# Substitutions in a minibinder against a STAS/SEC14 domain protein

The target is a STAS/SEC14 domain-containing protein from Bacillaceae.

Target sequence: MMVEIANIENSPVVEMKVSDKLTQDDIKEVDNFLENKVGEQESVNILLLMGNWEGMTIKGLLEDFKMVKHMKKMNKAAIVADSTFLKADSKLEDLFPGIRIKYFETDEKDAAKQWLEE

Starting binder: MILVIIYLKSLIAASGLSKPRYARKLRRAISKVKEALAELEDGEAREAAERVIRLVEDELRRVEA

Here is the predicted structure of the unmutated complex.
Amino acid sequence: MMVEIANIENSPVVEMKVSDKLTQDDIKEVDNFLENKVGEQESVNILLLMGNWEGMTIKGLLEDFKMVKHMKKMNKAAIVADSTFLKADSKLEDLFPGIRIKYFETDEKDAAKQWLEE
Amino acid sequence: MILVIIYLKSLIAASGLSKPRYARKLRRAISKVKEALAELEDGEAREAAERVIRLVEDELRRVEA
Repeated sequence: MMVEIANIENSPVVEMKVSDKLTQDDIKEVDNFLENKVGEQESVNILLLMGNWEGMTIKGLLEDFKMVKHMKKMNKAAIVADSTFLKADSKLEDLFPGIRIKYFETDEKDAAKQWLEE
Repeated sequence: MILVIIYLKSLIAASGLSKPRYARKLRRAISKVKEALAELEDGEAREAAERVIRLVEDELRRVEA
């Protein structure tokens, strides 16, 4: 249902806030936005704000896997989430070849934006 | 793919649950990804889904060991 996308003026940064359950339509909206933004740009940086995220539908998962094509144009991703997310140890980040990923707490959004602009 | 990976990490992070409940969530996630994989046609996308499945299955084995 809910993804909110904001373009940051004069910047490669795209702000995305995700909440609720992400559906196929939500992911198609992201795909269309990224395709337009990165069609003429060298790279894109992602600011991902995690709200009350309730997961993804199966069709949403399918659409998100199709977006693997955009990963080559992504340089940095800053993930703003609560501390329980930050403490989770996983090897899932190994699937992000060529993207620098940093995690920030919910009160560190400004630091995340600063890092994305370096 | 980034959103799927972040979603799965959120399941791991939120899982201060008993081992049986955590294992059930991981099994459910694996099932969802496998269903999506069955409908994917692009080879790169299929490979990404298969790698995600392997990583979540490894986590499940650690939880149930």

All structures and outcomes here are computed predictions, plausible but untested by experiment.

## Variant 1

The binder's Leu3 sits among target Leu22, Leu48, Trp53 and Met56, and its Ala49 touches target Phe65. What do Leu3His and Ala49Trp do together?

Result: Predicted affinity decreases sharply, and the starting binder remains the running best. No reliable binding arrangement emerges. Burying a polar histidine or crowding Phe65 with tryptophan could each be responsible.

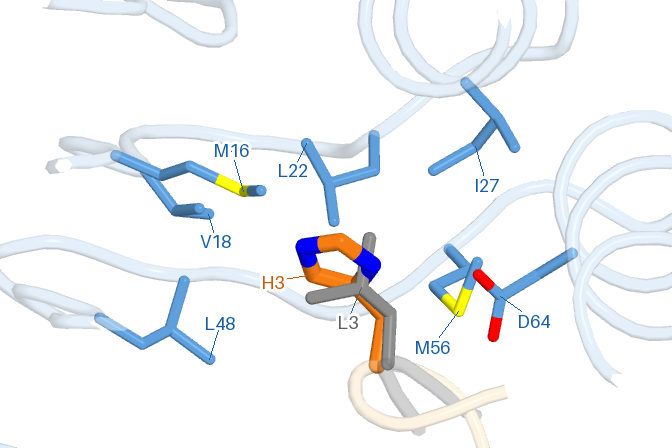
Leu3His, with the old side chain gray, the new one orange, and target residues including Leu22, Leu48 and Met56 blue. In every panel, a dashed line is a polar contact in that particular model; only those that persist from model to model count as bonds in the text.

## Variant 2

Val52, in the binder's third helix, rests against target Phe65. How does Val52Trp fare?

Result: Predicted affinity decreases. Tryptophan also reaches target Leu61, but the binder's second helix loses contacts with target Met56 and Ile58, suggesting that the bulky ring disturbs neighboring packing.

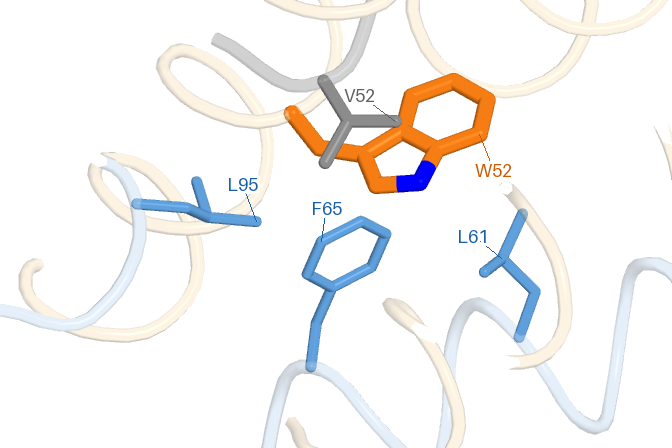
Val52Trp beside target Leu61, Phe65 and Leu95.

## Variant 3

The binder's Met1 touches target Phe65 and Met71, while its backbone hydrogen-bonds to target Asp64. What follows from Met1Phe?

Result: Predicted affinity is essentially unchanged, so methionine stays. The ring adds contacts with target Val68, Leu95 and Phe96, perhaps offset by losses elsewhere, including binder Lys32's hydrogen bond to target Met56.

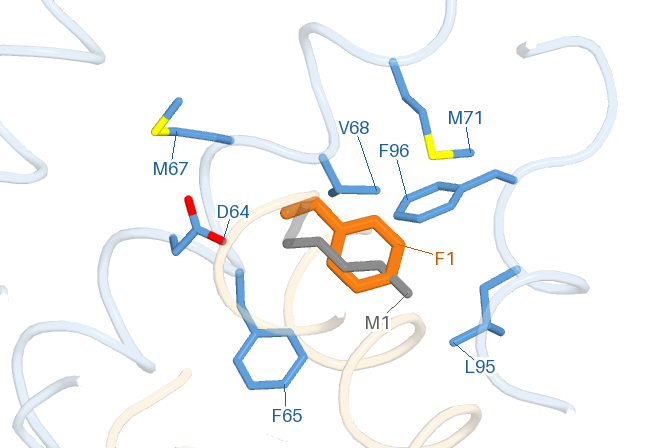
Met1Phe among target Asp64, Phe65, Met71 and Phe96.

## Variant 4

Ala45, in the binder's third helix, meets target Phe65. Does removing its methyl group with Ala45Gly matter?

Result: Predicted affinity holds about level, and alanine is retained. Glycine only grazes target Phe65 and Val68, so the methyl contact probably contributes little.

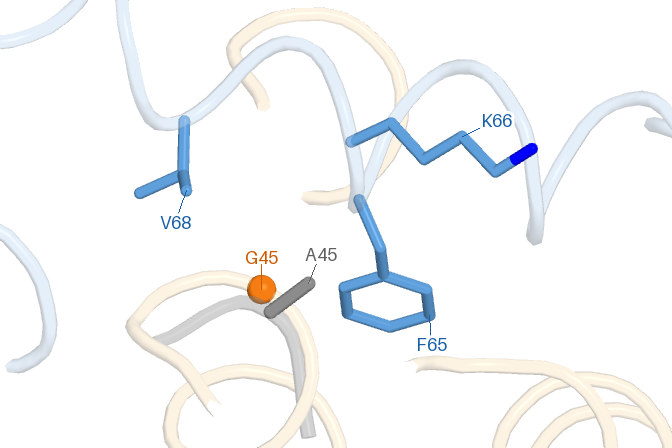
Ala45Gly near target Phe65, Lys66 and Val68.

## Variant 5

Ser10, in the binder's first helix, lies against target Phe85. What is the effect of Ser10Asp?

Result: Predicted affinity increases, making this the running best. Aspartate lies against target Trp53 instead. No new salt bridge appears, and the contacts alone do not explain the gain.

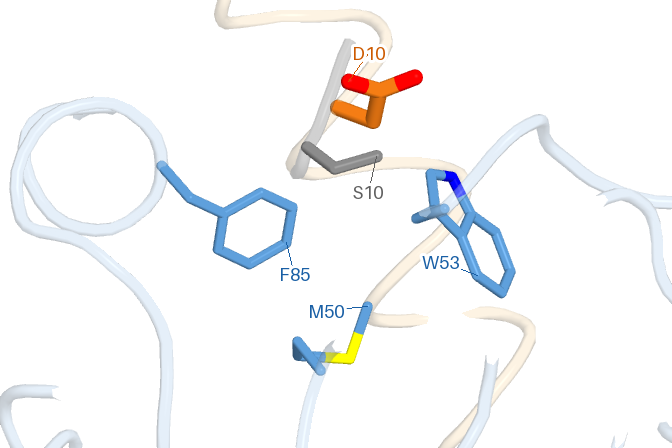
Ser10Asp with target Met50, Trp53 and Phe85.

## Variant 6

The binder's Ile6 nestles among target Leu48, Met50, Trp53, Ile79 and Phe85, while its Ile12 skims target Asp89 and Leu92. What happens with Ile6Leu and Ile12Arg?

Result: There is a large decrease in predicted affinity. Arginine forms a salt bridge with Asp89, but leucine trades Leu48 and Phe85 for target Leu86, and the binder shifts. The altered fit probably outweighs the charge pairing, though neither substitution is tested alone.

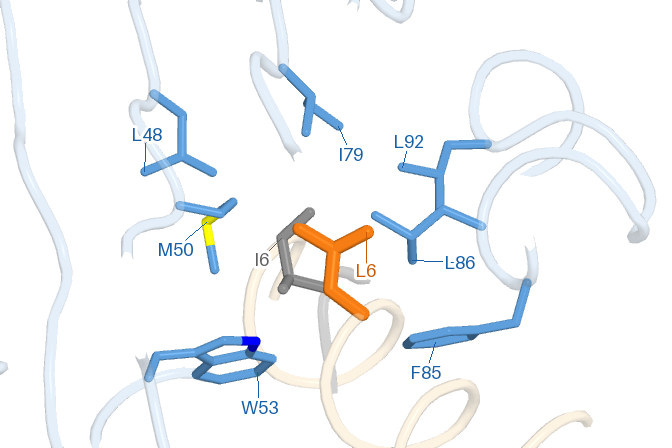
Ile6Leu among target Leu48, Trp53, Phe85 and Leu86.

## Variant 7

Ile5, in the binder's first helix, contacts target Leu92 and Phe96. How does Ile5His compare?

Result: Predicted affinity increases, and His5 joins Asp10 in the running best. Histidine keeps those contacts, reaches target Ile101 and hydrogen-bonds to target Tyr103. Its ring likely suits a hydrophobic site that also offers a hydroxyl partner.

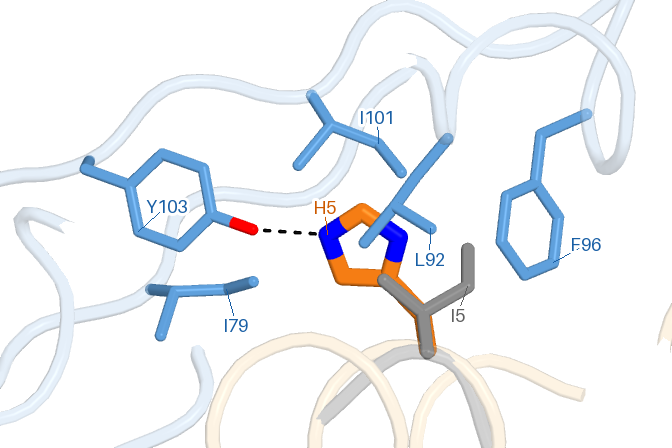
Ile5His with target Leu92, Phe96, Ile101 and Tyr103.

## Variant 8

The binder's Met1 now touches target Phe65, Val68, Met71 and Phe96. What does Met1Trp do?

Result: Predicted affinity decreases. Tryptophan keeps the same neighbors and the backbone hydrogen bonds to target Asp64, so the contacts give no clear cause. The rigid indole may fit less comfortably than methionine.

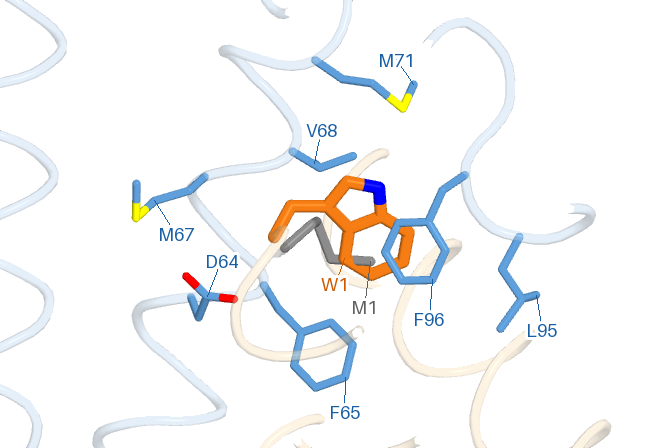
Met1Trp among target Phe65, Val68, Met71 and Phe96.

## Variant 9

The binder's Met1 occupies that same hydrophobic patch, and its Ala48 just brushes target Phe65. What if Met1Phe is paired with Ala48Met?

Result: The pair decreases predicted affinity. Phenylalanine leaves Phe65 and reaches target Met67, Met74 and Ile99, while the new methionine meets target Phe65, Leu95 and Phe96. Since Met1Phe alone is neutral in the starting binder, the enlarged side chains may be competing for space.

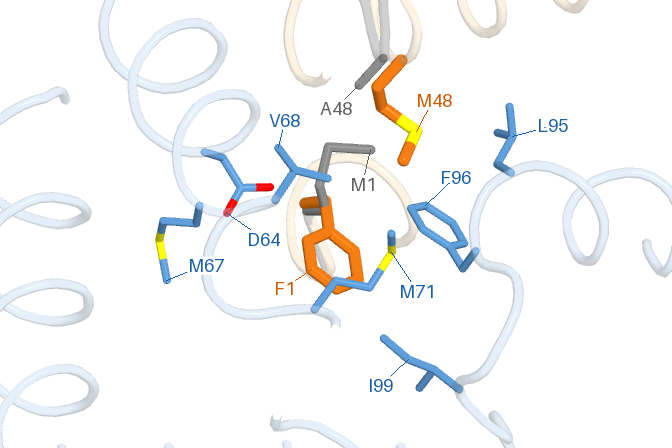
Met1Phe and Ala48Met near target Met67, Leu95, Phe96 and Ile99.

## Variant 10

The binder's Lys32 touches target Thr57, Ile58 and Leu61, hydrogen-bonds to the backbone of target Met56, and lies near target Lys21. Binder Leu55 contacts target Leu92 and Leu95. What comes of Lys32Ala with Leu55Arg?

Result: Predicted affinity increases, and both substitutions enter the running best. Alanine retains only Ile58, while arginine keeps Leu95 and hydrogen-bonds to the backbone of target Ser90. Relief of repulsion between the lysines, the new bond, or both may account for the gain.

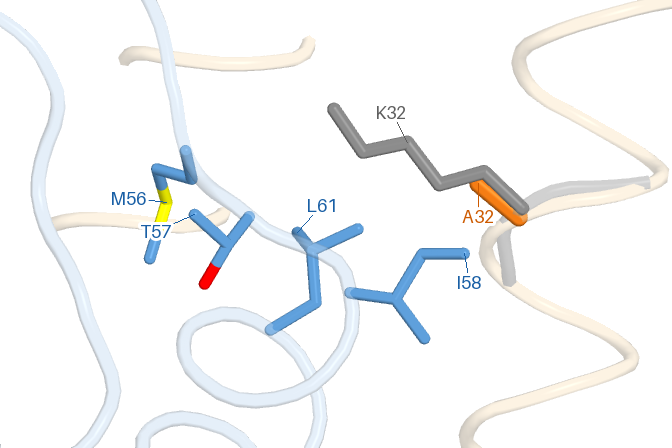
Lys32Ala beside target Met56, Thr57, Ile58 and Leu61.

## Variant 11

The binder's Met1 still bonds to target Asp64 through its backbone and touches target Phe65, Val68, Met71 and Phe96. How does Met1Ile fare?

Result: Predicted affinity decreases steeply, and the binder cannot be placed with confidence. Unlike methionine, phenylalanine and tryptophan, isoleucine branches right beside the backbone, which may hinder bonding to Asp64.

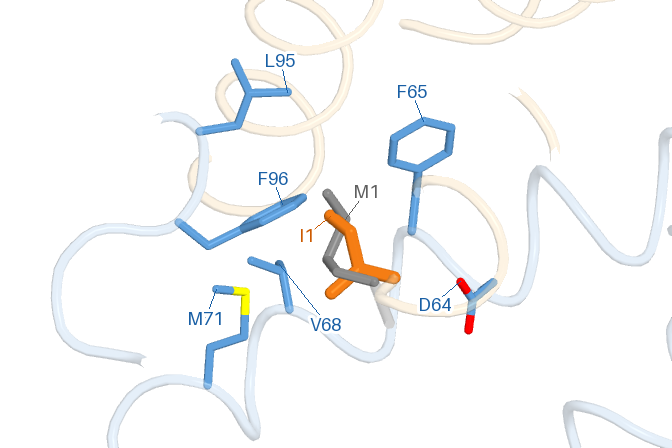
Met1Ile with target Asp64, Phe65, Val68 and Met71.

## Variant 12

Leu8, in the binder's first helix, leans on target Leu92 and Phe96. What is the effect of Leu8Gly?

Result: A large decrease in predicted affinity follows. Glycine loses Phe96 and scarcely reaches Leu92. It probably leaves a gap in the hydrophobic packing, and its flexibility may also weaken the helix.

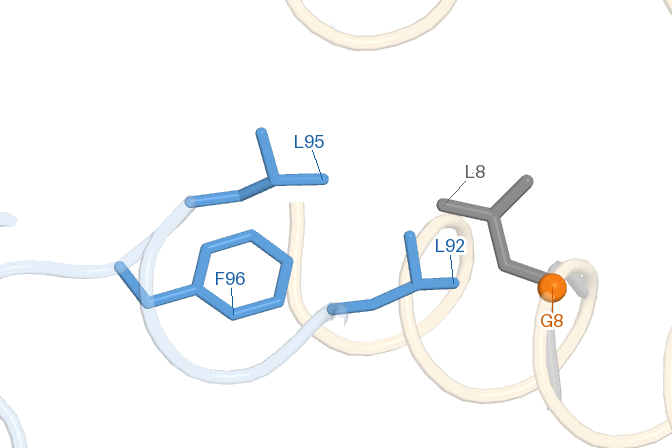
Leu8Gly near target Leu92, Leu95 and Phe96.

## Variant 13

In the binder's third helix, Glu44 touches target Val68 and Ala49 touches target Phe65. What do Glu44Trp and Ala49Tyr do?

Result: Predicted affinity decreases greatly, with no dependable model of the complex. As in variant 1, a large ring replaces Ala49, suggesting limited room beside Phe65, although neither variant isolates that change.

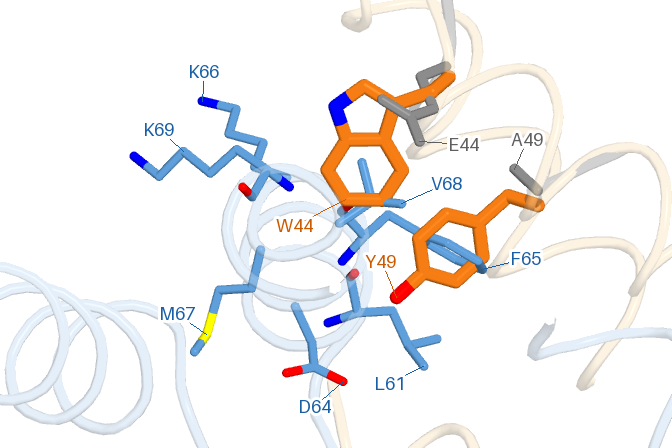
Glu44Trp and Ala49Tyr, overlaid on the earlier design's pose, near target Phe65, Lys66 and Val68.

## Variant 14

In the binder's second helix, Glu35 contacts target Ile58, while Glu39 touches target Leu62 and forms a salt bridge with target Lys59. What happens with Glu35Phe and Glu39Ile?

Result: Together they decrease predicted affinity. The new side chains still meet Ile58 and Leu62, but the salt bridge disappears. Giving up charge without reaching new hydrophobic partners may be the cost.

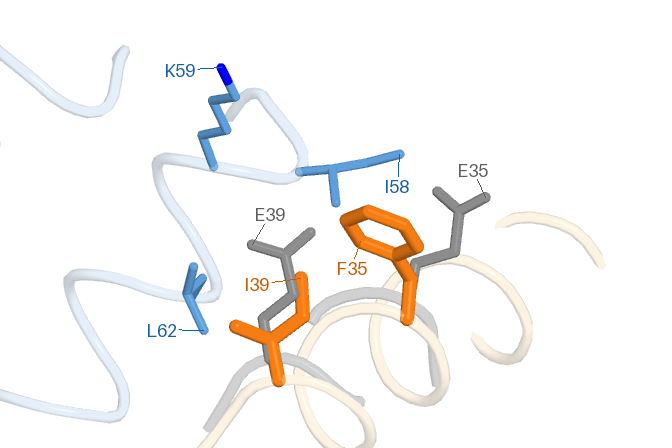
Glu35Phe and Glu39Ile beside target Ile58, Lys59 and Leu62.

## Variant 15

The binder's Ile2 is tucked against target Ile46, Ala77 and Ile99, and its Ala32 meets target Ile58. How do Ile2His and Ala32Arg compare?

Result: Predicted affinity decreases sharply, and the binder's placement becomes uncertain. Histidine may lack a polar partner in this pocket, and arginine may restore repulsion with target Lys21. Their effects cannot be separated.

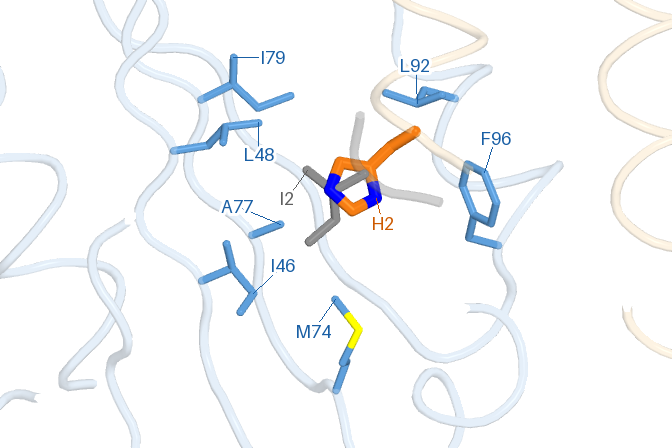
Ile2His among target Ile46, Leu48, Met74 and Ala77.

## Variant 16

The binder's His5 hydrogen-bonds to target Tyr103 amid target Leu92, Phe96 and Ile101, and its Val52 touches target Phe65. What follows from His5Met with Val52Ile?

Result: Predicted affinity decreases by a wide margin. Isoleucine keeps Phe65, but methionine loses Tyr103 while gaining target Glu93, and binder Ile2 loses its pocket contacts. The missing hydrogen bond is a plausible cause, though extra bulk at position 52 could contribute, as in variant 2.

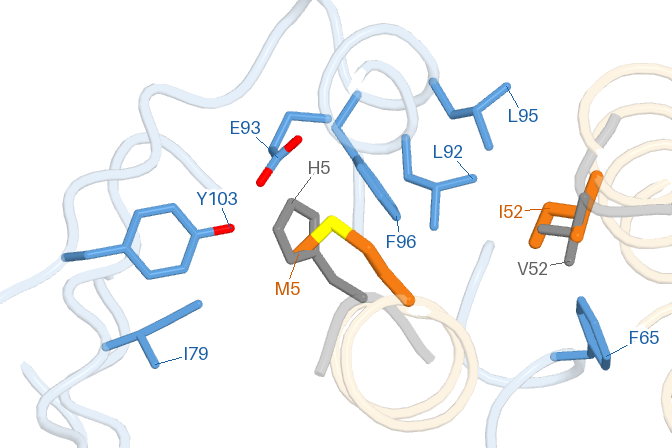
His5Met and Val52Ile with target Phe65, Leu92, Phe96 and Tyr103.

## Variant 17

The binder's Leu3 now contacts target Leu22, Met56 and Asp64, with a backbone hydrogen bond to the last. What does Leu3Phe do?

Result: Predicted affinity increases, and Phe3 enters the running best. The ring preserves those interactions and extends to target Val18, Ile27, Val30 and Leu48, apparently filling hydrophobic space that leucine leaves empty.

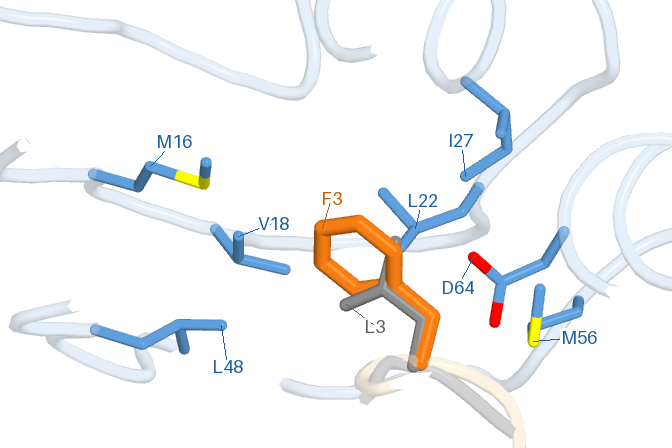
Leu3Phe among target Val18, Leu22, Ile27 and Leu48.

## Variant 18

The binder's Ala45 and Ala49 both rest against target Phe65. What comes of Ala45Gln with Ala49Arg?

Result: The decrease in predicted affinity is large. Glutamine contacts target Lys66 and Val68 instead, arginine stays on Phe65, and binder Ile2 loses target Ile46, Ala77 and Ile99. One or both long polar side chains may disturb how the binder seats.

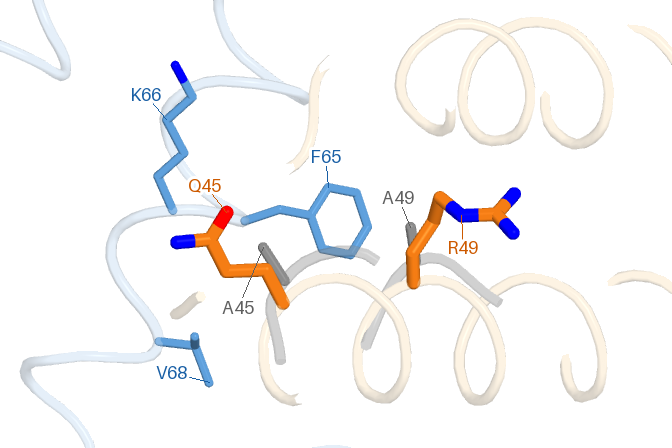
Ala45Gln and Ala49Arg near target Phe65, Lys66 and Val68.

## What the predictions favor

The best design overall is variant 17, which carries Leu3Phe, Ile5His, Ser10Asp, Lys32Ala and Leu55Arg. Its predicted affinity is far above the starting binder's, and its interface is modelled with confidence.

Final sequence: MIFVHIYLKDLIAASGLSKPRYARKLRRAISAVKEALAELEDGEAREAAERVIRRVEDELRRVEA

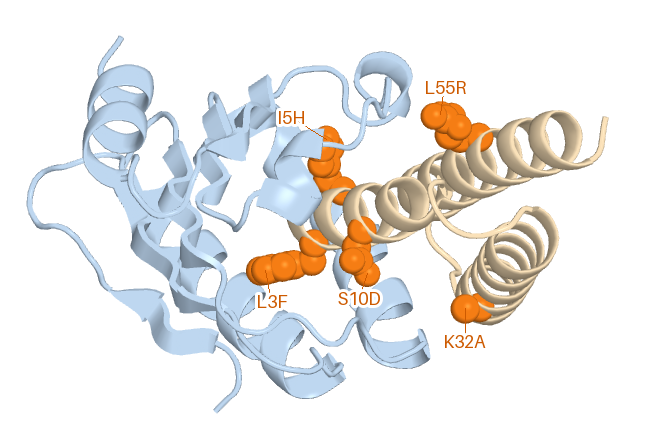
The whole final complex, with the target pale blue, the binder pale orange and the side chains that differ from the start as orange spheres.

The predictions favor a binder whose N-terminus and first helix fill the target's hydrophobic pockets while the backbone hydrogen-bonds to target Asp64. Binder position 1 suits methionine and, as a lone change, tolerates phenylalanine. Position 3 prefers phenylalanine, position 5 a histidine that can bond to target Tyr103, and position 10 aspartate over serine. Hydrophobic Leu8 is worth keeping, as are Ile2 and Ile6, although the evidence for those two comes from paired substitutions.

On the binder's other helices, the predictions favor small side chains at positions 45, 48, 49 and 52 around target Phe65, the combination of Ala32 and Arg55, and keeping Glu35 and Glu39. They disfavor isoleucine or tryptophan at position 1, glycine at position 8 and added bulk from the third helix against Phe65. More tentatively, they argue against burying polar groups without partners and placing positive charge near target Lys21.